The site on this target, a hemerythrin-like domain-containing protein from Oceanospirillum, posed a mixed chemical problem. Its largely helical surface ran from charged side chains to a stretch of alanine, glycine and leucine, so a binder faced both polar groups and shallow nonpolar patches.

Target sequence: MSDLIADLRTQHYDQPAMDKAHHRFTALLGALPLATKQAIPALLASLRREVIDHFDQEERFMQMTGYERYDAHREQHQLFLKQLDEYQNVLESGGADIQKVHWSLCQWQHDHEKIWDEPLASFLNYNASWHPHHIEEAS

The starting design was a 90-residue minibinder: MSKKEEYLKKLKELIKLFKENEKETKKVNPGFANNSPKALASIIDFLEYVVDNLDEIKDEDEEDKDLKIIFLIYKRFPKKIRKKIEKILK

Computed backbone of the complex, before any changes:
């Protein structure tokens, strides 16, 4: 436990930065129905880059801490990246309904944040802030 | 003025512009306004989050990533609003 707490603090876990990344992703999704057809490839590339950076950071902390749900959470990340690639291909060929893609991505974000990211953030914050070695029995 | 203070000023001016010009945007481009209420709100929320938390975010400065969203939807703004954005970002 003490090695875990020291590792989290020295590894620069930063909840405000993680929250900023979620807000930026939400804004990029909101931009999707507003973008011109010509801007959609760049928008999807920005979404993809944003999620890769965010997923890499989450997975690094899950690995470092031995997080019990690491494999399942990482699988959700891999499935989403595959889905993004499929949406990009269909939108570039002119076949997809942008409103349906936008709806699906928003639904994915909501579910992923609630089911996967919130429990991880709680775990990381709890182990960094709330569990000193000497206070375990106070309740 | 520091680089950080200049950035915060740009963000605050963009937020003010977006809030004040929603009615004008709806008048000139009704399809954009009807489809954009959540999108503009999300962008405003993001910019406000950055303004409110910039001092507490420990990661490196990401100004280019933060402002990229504006440029992705830039051409959908009316010309009058695009010119104001350009003045703010200069």
């Amino acid at each position: 436990m003490s090695d875990l707490i020291a590792d989290l603090r020295t590894q620069h876990y930063d909840q405000p930065a993680m929250d900023k990344a979620h807000h930026r992703f939400t804004a990029l999704l909101g931009a999707l129905p507003l973008a011109t057809k010509q801007a959609i490839p760049a928008l999807l590339a920005s979404l993809r880059r944003e999620v890769i950076d965010h997923f890499d950071q989450e997975e690094r902390f899950m690995q470092m801490t031995g997080y019990e749900r690491y494999d399942a959470h990482r699988e959700q990340h891999q499935l989403f990246l595959k889905q993004l690639d499929e949406y990009q291909n269909v939108l570039e060929s002119g076949g997809a309904d942008i409103q349906k893609v936008h709806w699906s991505l928003c639904q994915w974000q909501h579910d992923h944040e609630k089911i996967w990211d919130e429990p991880l953030a709680s775990f990381l914050n709890y182990n960094a802030s709330w569990h000193p070695h000497h206070i375990e029995e106070a309740s | 003025m520091s680089k950080k203070e200049e950035y915060l000023k740009k963000l605050k001016e963009l937020i003010k512009l977006f809030k004040e010009n929603e009615k004008e945007t709806k008048k000139v481009n009704p399809g954009f306004a009807n489809n954009s209420p959540k999108a503009l709100a999300s962008i405003i929320d993001f910019l406000e989050y950055v303004v409110d938390n910039l001092d507490e975010i420990k990661d490196e400065d990401e100004e280019d990533k933060d402002l990229k969203i504006i440029f992705l939807i830039y051409k959908r703004f009316p010309k009058k609003i695009r010119k104001k954005i350009e003045k703010i970002l200069k």

All structures and outcomes were computed, with each verdict resting on a predicted interface and none on an experiment.

In the first round, D45S+L72F was predicted to boost binding. Binder L72, in helix 3, had rested on target A42 and L43, and F72 extended this contact to target L28 and S46. Binder position 45, in helix 2, only grazed target H23 before and after. Wider coverage by the ring was the likelier explanation, although the substitutions were not tested separately. Both were carried forward in the new running best.

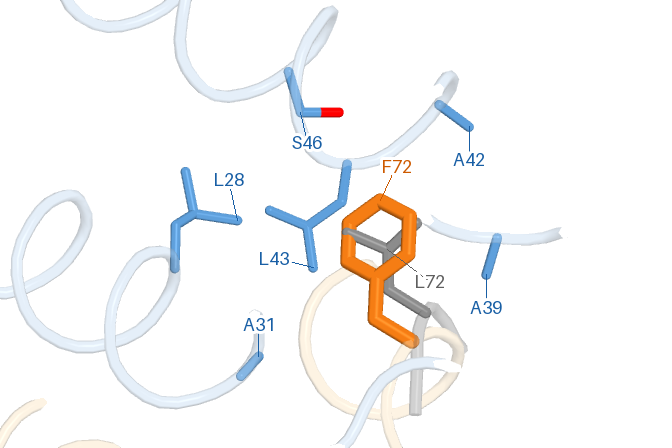
L72F is shown with target L28, A42, L43 and S46, with the old side chain gray, the new one orange and target residues blue. In every panel, a dashed line is a polar contact in that particular model; the text goes by what most predictions agree on, which may be fewer bonds.

F32Y+F46S was predicted to diminish binding, and it shifted the pose. Binder F46, in helix 2, had spanned target K20, H23, R24 and A27, whereas serine reached only H23 and A27. In the binder loop, position 32 left target L34 for T36, K37, I40 and I98, adding hydrogen bonds to K37 and Q99. These gains apparently did not offset the lost ring and the disturbed packing along helix 2.

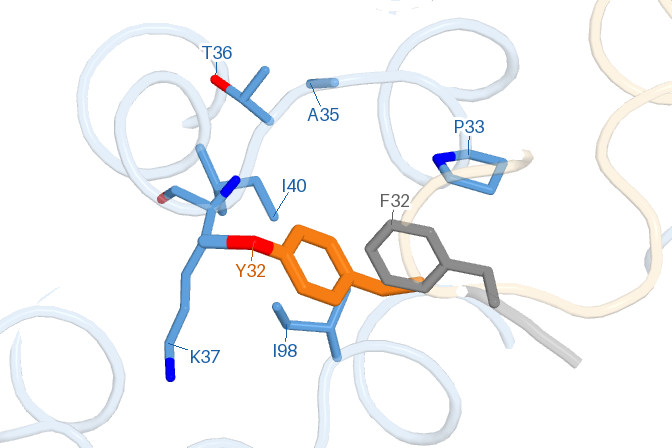
F32Y is shown with target T36, K37, I40 and I98, the old binder laid onto the new pose.

The next round, L8E+V50T+F72M, also diminished predicted binding. Binder M72 retained target A42 and L43 but gave up L28 and S46, reverting to the footprint of leucine. Binder T50 still touched target K20, and binder position 8 had no lasting contact in either form. The result was consistent with a preference for a broad ring at 72.

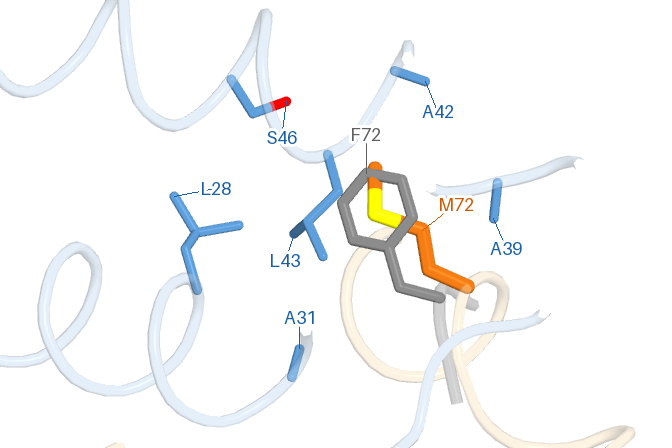
F72M is shown with target L28, A42, L43 and S46.

With S36Y+E62L, binding was again predicted to diminish. The binder's loop residue E62 had formed salt bridges with target K20 and R24, which uncharged leucine could not replace. Binder position 36 merely brushed target L34 as either serine or tyrosine, leaving the lost charge pairing as the more evident cost.

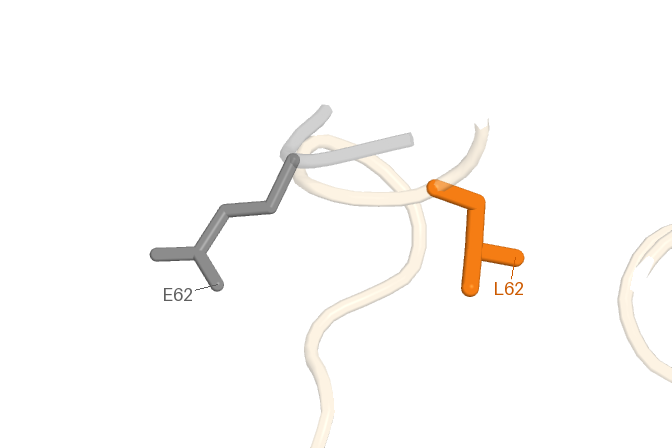
E62L is shown with the old binder laid onto the new pose and no target residue near enough to draw.

F46T+E62D was predicted to diminish binding sharply. Binder D62 preserved the salt bridges to target K20 and R24, but binder T46 lost the packing against their side chains, despite gaining a hydrogen bond to the target H23 backbone. As in the serine variant, the pose shifted and binder Y49 lost its hydrogen bond to the target P16 backbone. This suggested that the ring at 46 helped to seat helix 2.

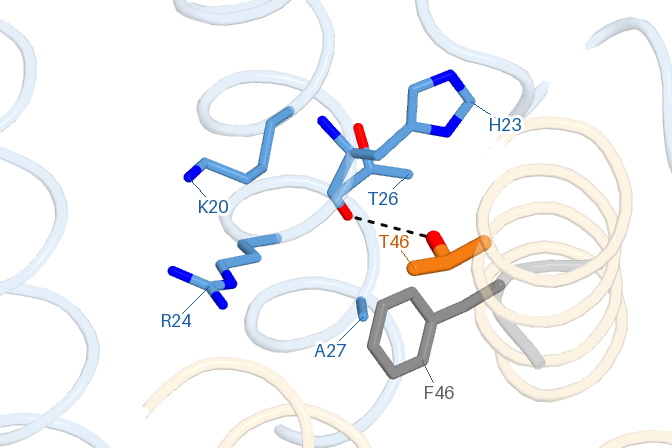
F46T is shown with target K20, H23, R24, T26 and A27.

For F32I+K65I+F72G, predicted binding was greatly diminished, and no reliable complex emerged. Glycine removed the binder side chain that had covered target L28, A42, L43 and S46. Isoleucine at binder 65 could not maintain the salt bridge to target D53, and the binder ring at 32, previously on target L34, was also gone. Any of these losses could have contributed.

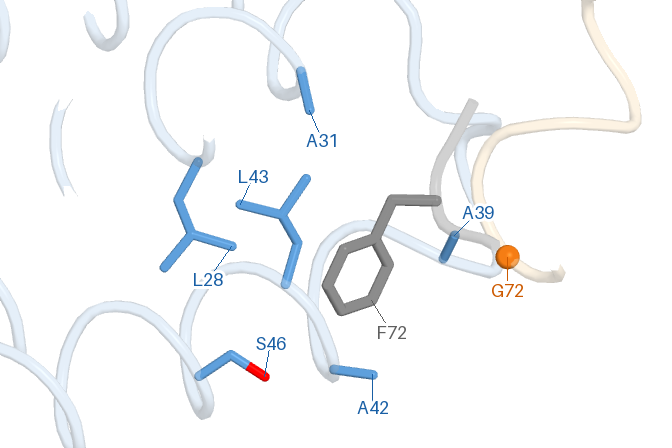
F72G is shown with target L28, A42, L43 and S46, the variant laid onto the earlier design's pose.

I43W+V50Y+F72M likewise diminished predicted binding by a wide margin and left the binder's placement uncertain. Binder I43 and V50, both in helix 2, had lain against target A27 and K20, respectively. Because an earlier M72 variant had kept a defined pose, crowding by the much larger tryptophan or tyrosine was a plausible additional cause.

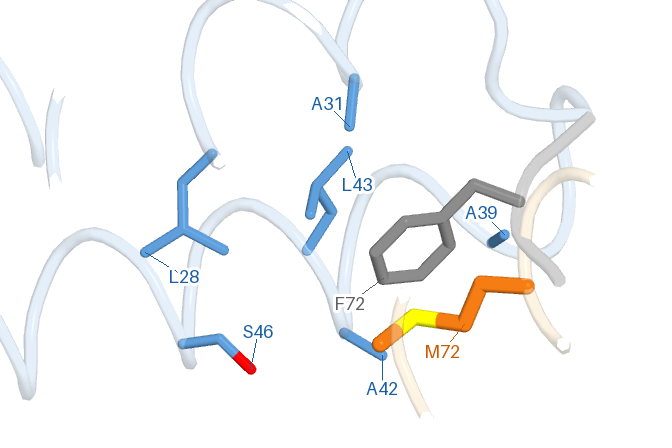
F72M is shown with target L28, A31, A42, L43 and S46.

The combination F32I+N53L+E56D was predicted to diminish binding severely, again without a dependable pose. Binder F32 had touched target L34 and binder E56 had touched target P16, while binder N53 had no persistent partner. Smaller side chains at 32 and 56 may have loosened both ends of the interface, but the contacts did not account for so large an effect.

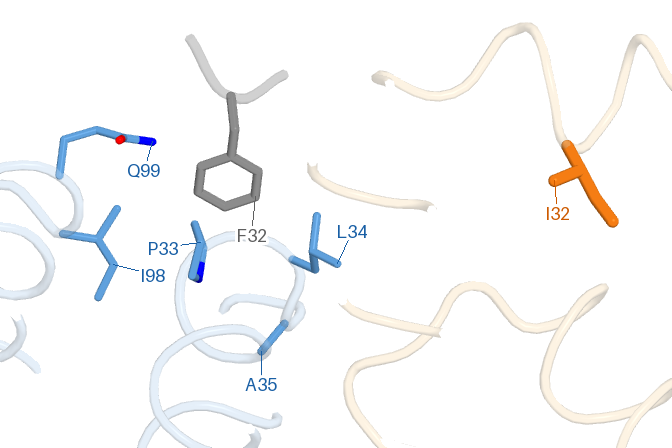
F32I is shown with target P33, L34, I98 and Q99, the variant laid onto the earlier design's pose.

Y49L+K68Y greatly diminished predicted binding, and the complex could not be modelled with confidence. Binder Y49 had packed against target D19, K20 and H23 while hydrogen-bonding to the P16 backbone. Leucine offered neither the flat ring nor the hydroxyl for that double role. The same round replaced binder K68, a hydrogen-bond partner of target S46, so neither position could be singled out.

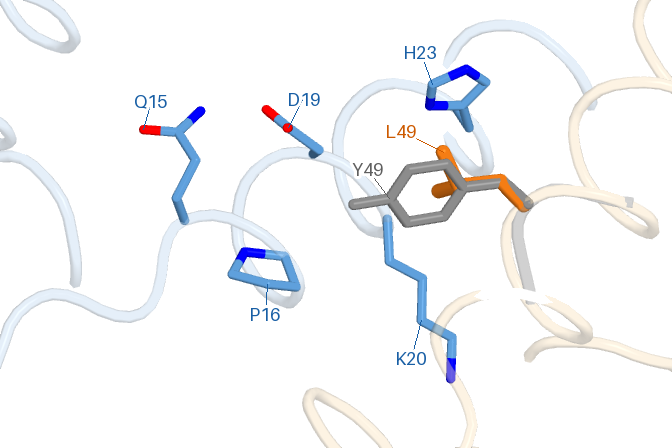
Y49L is shown with target P16, D19, K20 and H23, the variant laid onto the earlier design's pose.

F32I+E56Y was predicted to diminish binding. Binder I32 lost the contact with target L34 and only skimmed P33, while binder Y56 lay on target P16 as glutamate had. The short, branched isoleucine seemed to lack the reach of phenylalanine. A pose survived here, so F32I alone probably did not explain the earlier, larger losses.

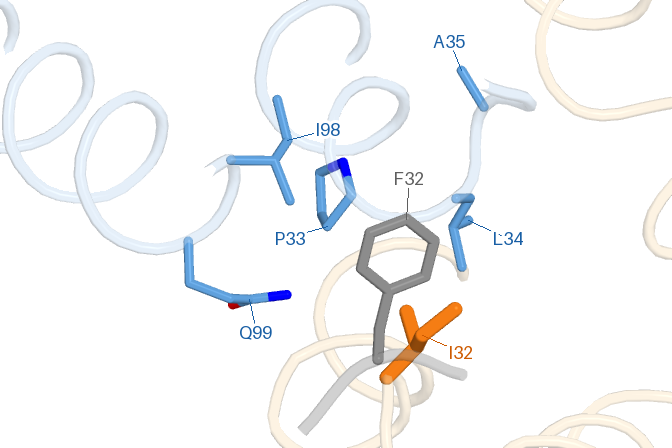
F32I is shown with target P33, L34, A35, I98 and Q99.

Diminished binding was also predicted for N34R+V50A. Binder position 34 made no stable contact as asparagine or arginine, and binder A50 no longer reached target K20. The neighbouring binder Y49 lost its hydrogen bond to target P16, suggesting that valine had helped to support this end of helix 2.

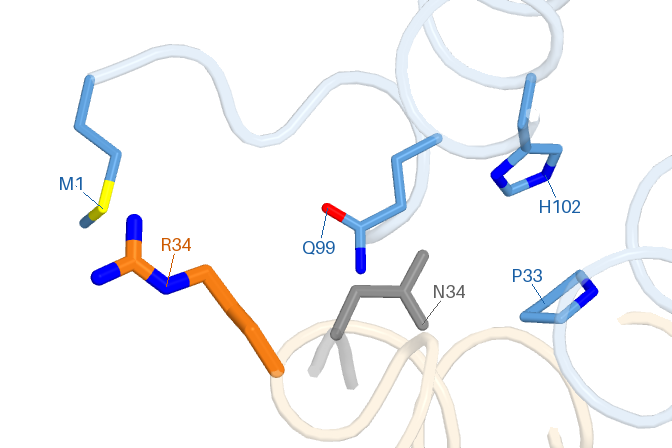
N34R is shown with target M1, P33, Q99 and H102.

Y49I+V50G+F72K was predicted to diminish binding steeply and gave no credible pose. The binder lost the tyrosine and valine that had met target K20, and glycine may also have destabilized helix 2. Lysine at binder 72 introduced a charge where phenylalanine had covered the nonpolar target L28, A42 and L43. These likely costs could not be separated.

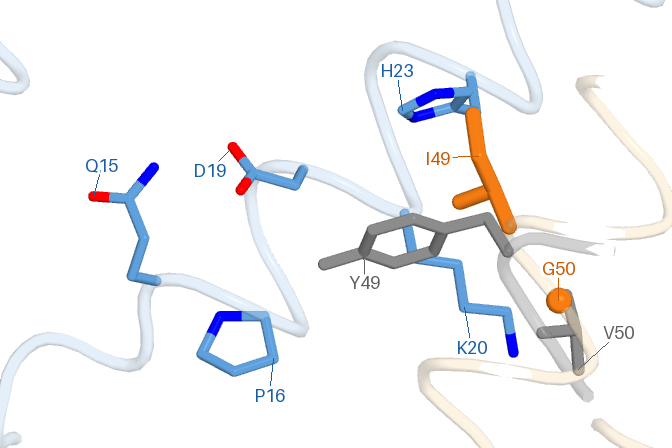
Y49I and V50G are shown with target P16, D19, K20 and H23, the variant laid onto the earlier design's pose.

After F32L+K65R+D66Q, predicted binding was strongly diminished and the pose was again unresolved. Binder D66, in helix 3, had formed salt bridges with target K20 and R24, which neutral glutamine could not reproduce. Binder R65 kept a positive charge, now on a bulkier group, at a position close to target R24. Poorer charge matching was a reasonable inference, although the binder ring at 32 was removed as well.

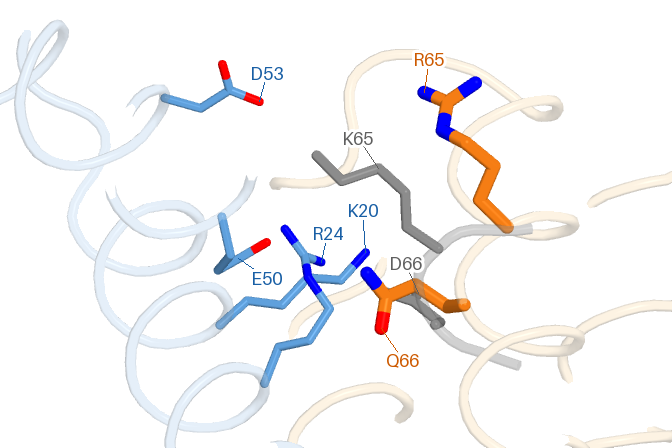
K65R and D66Q are shown with target K20, R24, E50 and D53, the variant laid onto the earlier design's pose.

Y7F+F46H brought a prediction of greatly diminished binding. Binder position 7, in helix 1, had no lasting target contact before or after. Binder H46 still packed against target H23, R24 and A27 and added a hydrogen bond to the R24 backbone, but it lost K20. Serine and threonine had lost that contact too, suggesting that position 46 needed a large nonpolar face more than a hydrogen bond.

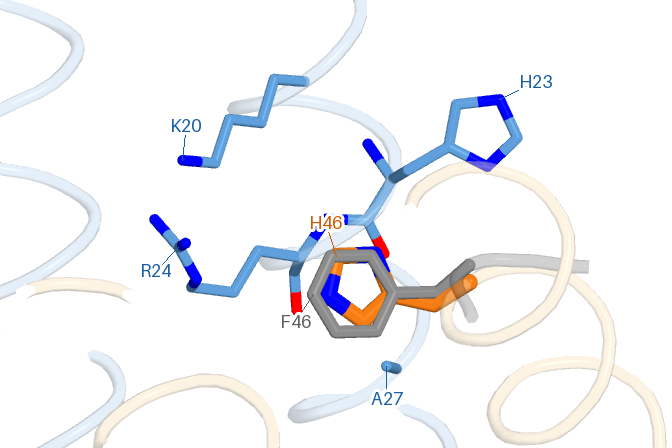
F46H is shown with target K20, H23, R24 and A27.

E22F+P37G+A39G was predicted to boost binding. Binder positions 22 and 37 had no steady partners in either form, and binder G39 only brushed target G30 and L34, where alanine had packed. The gains lay in the nearby binder loop: N29 hydrogen-bonded to the target P33 backbone, the G31 backbone bonded to target Q99, and F32 reached target H102. Glycines at the start of helix 2 may have let this loop settle closer, though no substitution was isolated. All three were carried forward in the running best.

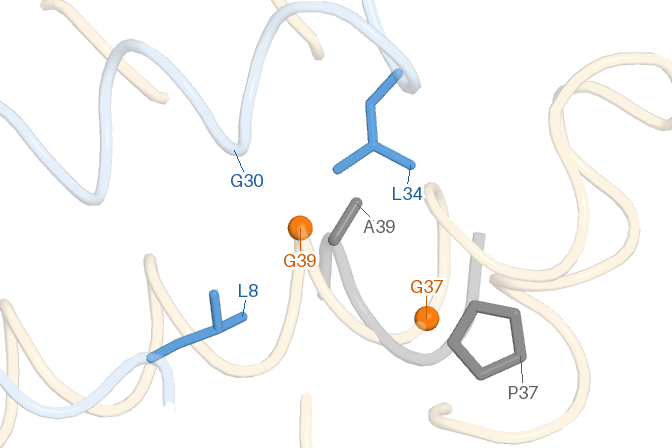
A39G and P37G are shown with target L8, G30 and L34.

Made on that design, S42D+I73Q+R76H was predicted to diminish binding heavily. Binder R76 had hydrogen-bonded to the backbone of target L34 and A35 and lain along L34 to T36, whereas the shorter histidine touched only A35. Binder Q73 gained a hydrogen bond to the target A27 backbone but lost isoleucine's contact with L34. Binder D42 lost serine's hydrogen bond to the target T26 backbone and its contact with L8. The binder loop's bonds to target P33 and Q99 also disappeared, consistent with a general loosening at this end.

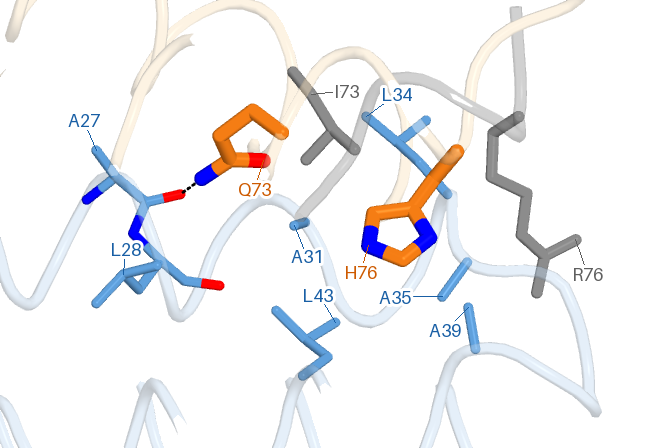
R76H and I73Q are shown with target A27, A31, L34 and A35, the old binder laid onto the new pose.

The best design overall carried E22F+P37G+A39G+D45S+L72F. Its interface was modelled with confidence, and its predicted binding far exceeded that of the starting design.

Final sequence: MSKKEEYLKKLKELIKLFKENFKETKKVNPGFANNSGKGLASIISFLEYVVDNLDEIKDEDEEDKDLKIIFFIYKRFPKKIRKKIEKILK

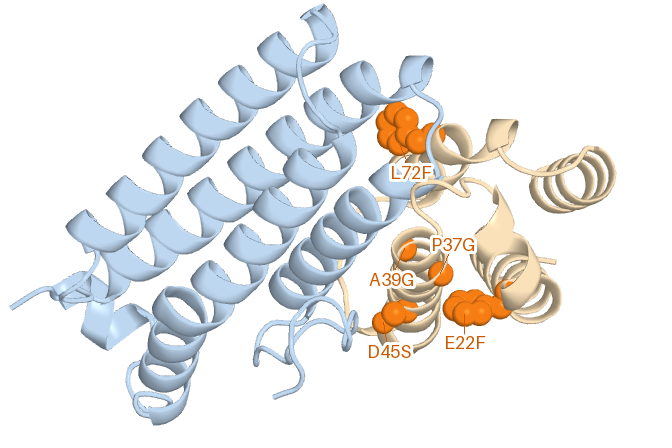
The whole final complex is shown with the target pale blue, the binder pale orange and side chains differing from the start as orange spheres.

Although most positions changed only in combination, the predictions favored three aromatic anchors on the binder: F46 across target K20, H23, R24 and A27, Y49 beside target P16 and D19, and F72 over target L28, A42 and L43. They also favored acidic residues at binder 62 and 66 facing target K20 and R24. Near the target's P33 to T36 segment, the preferred binder offered phenylalanine at 32, glycines at 37 and 39, a nonpolar side chain at 73 and a long arginine at 76, with a small serine at 42 against target T26. The predictions argued against shrinking the rings or making them polar, neutralizing the acidic pair, or adding bulk at binder 43 and 50. New hydrogen bonds did not rescue the variants that gave up packing at binder 46 or 73.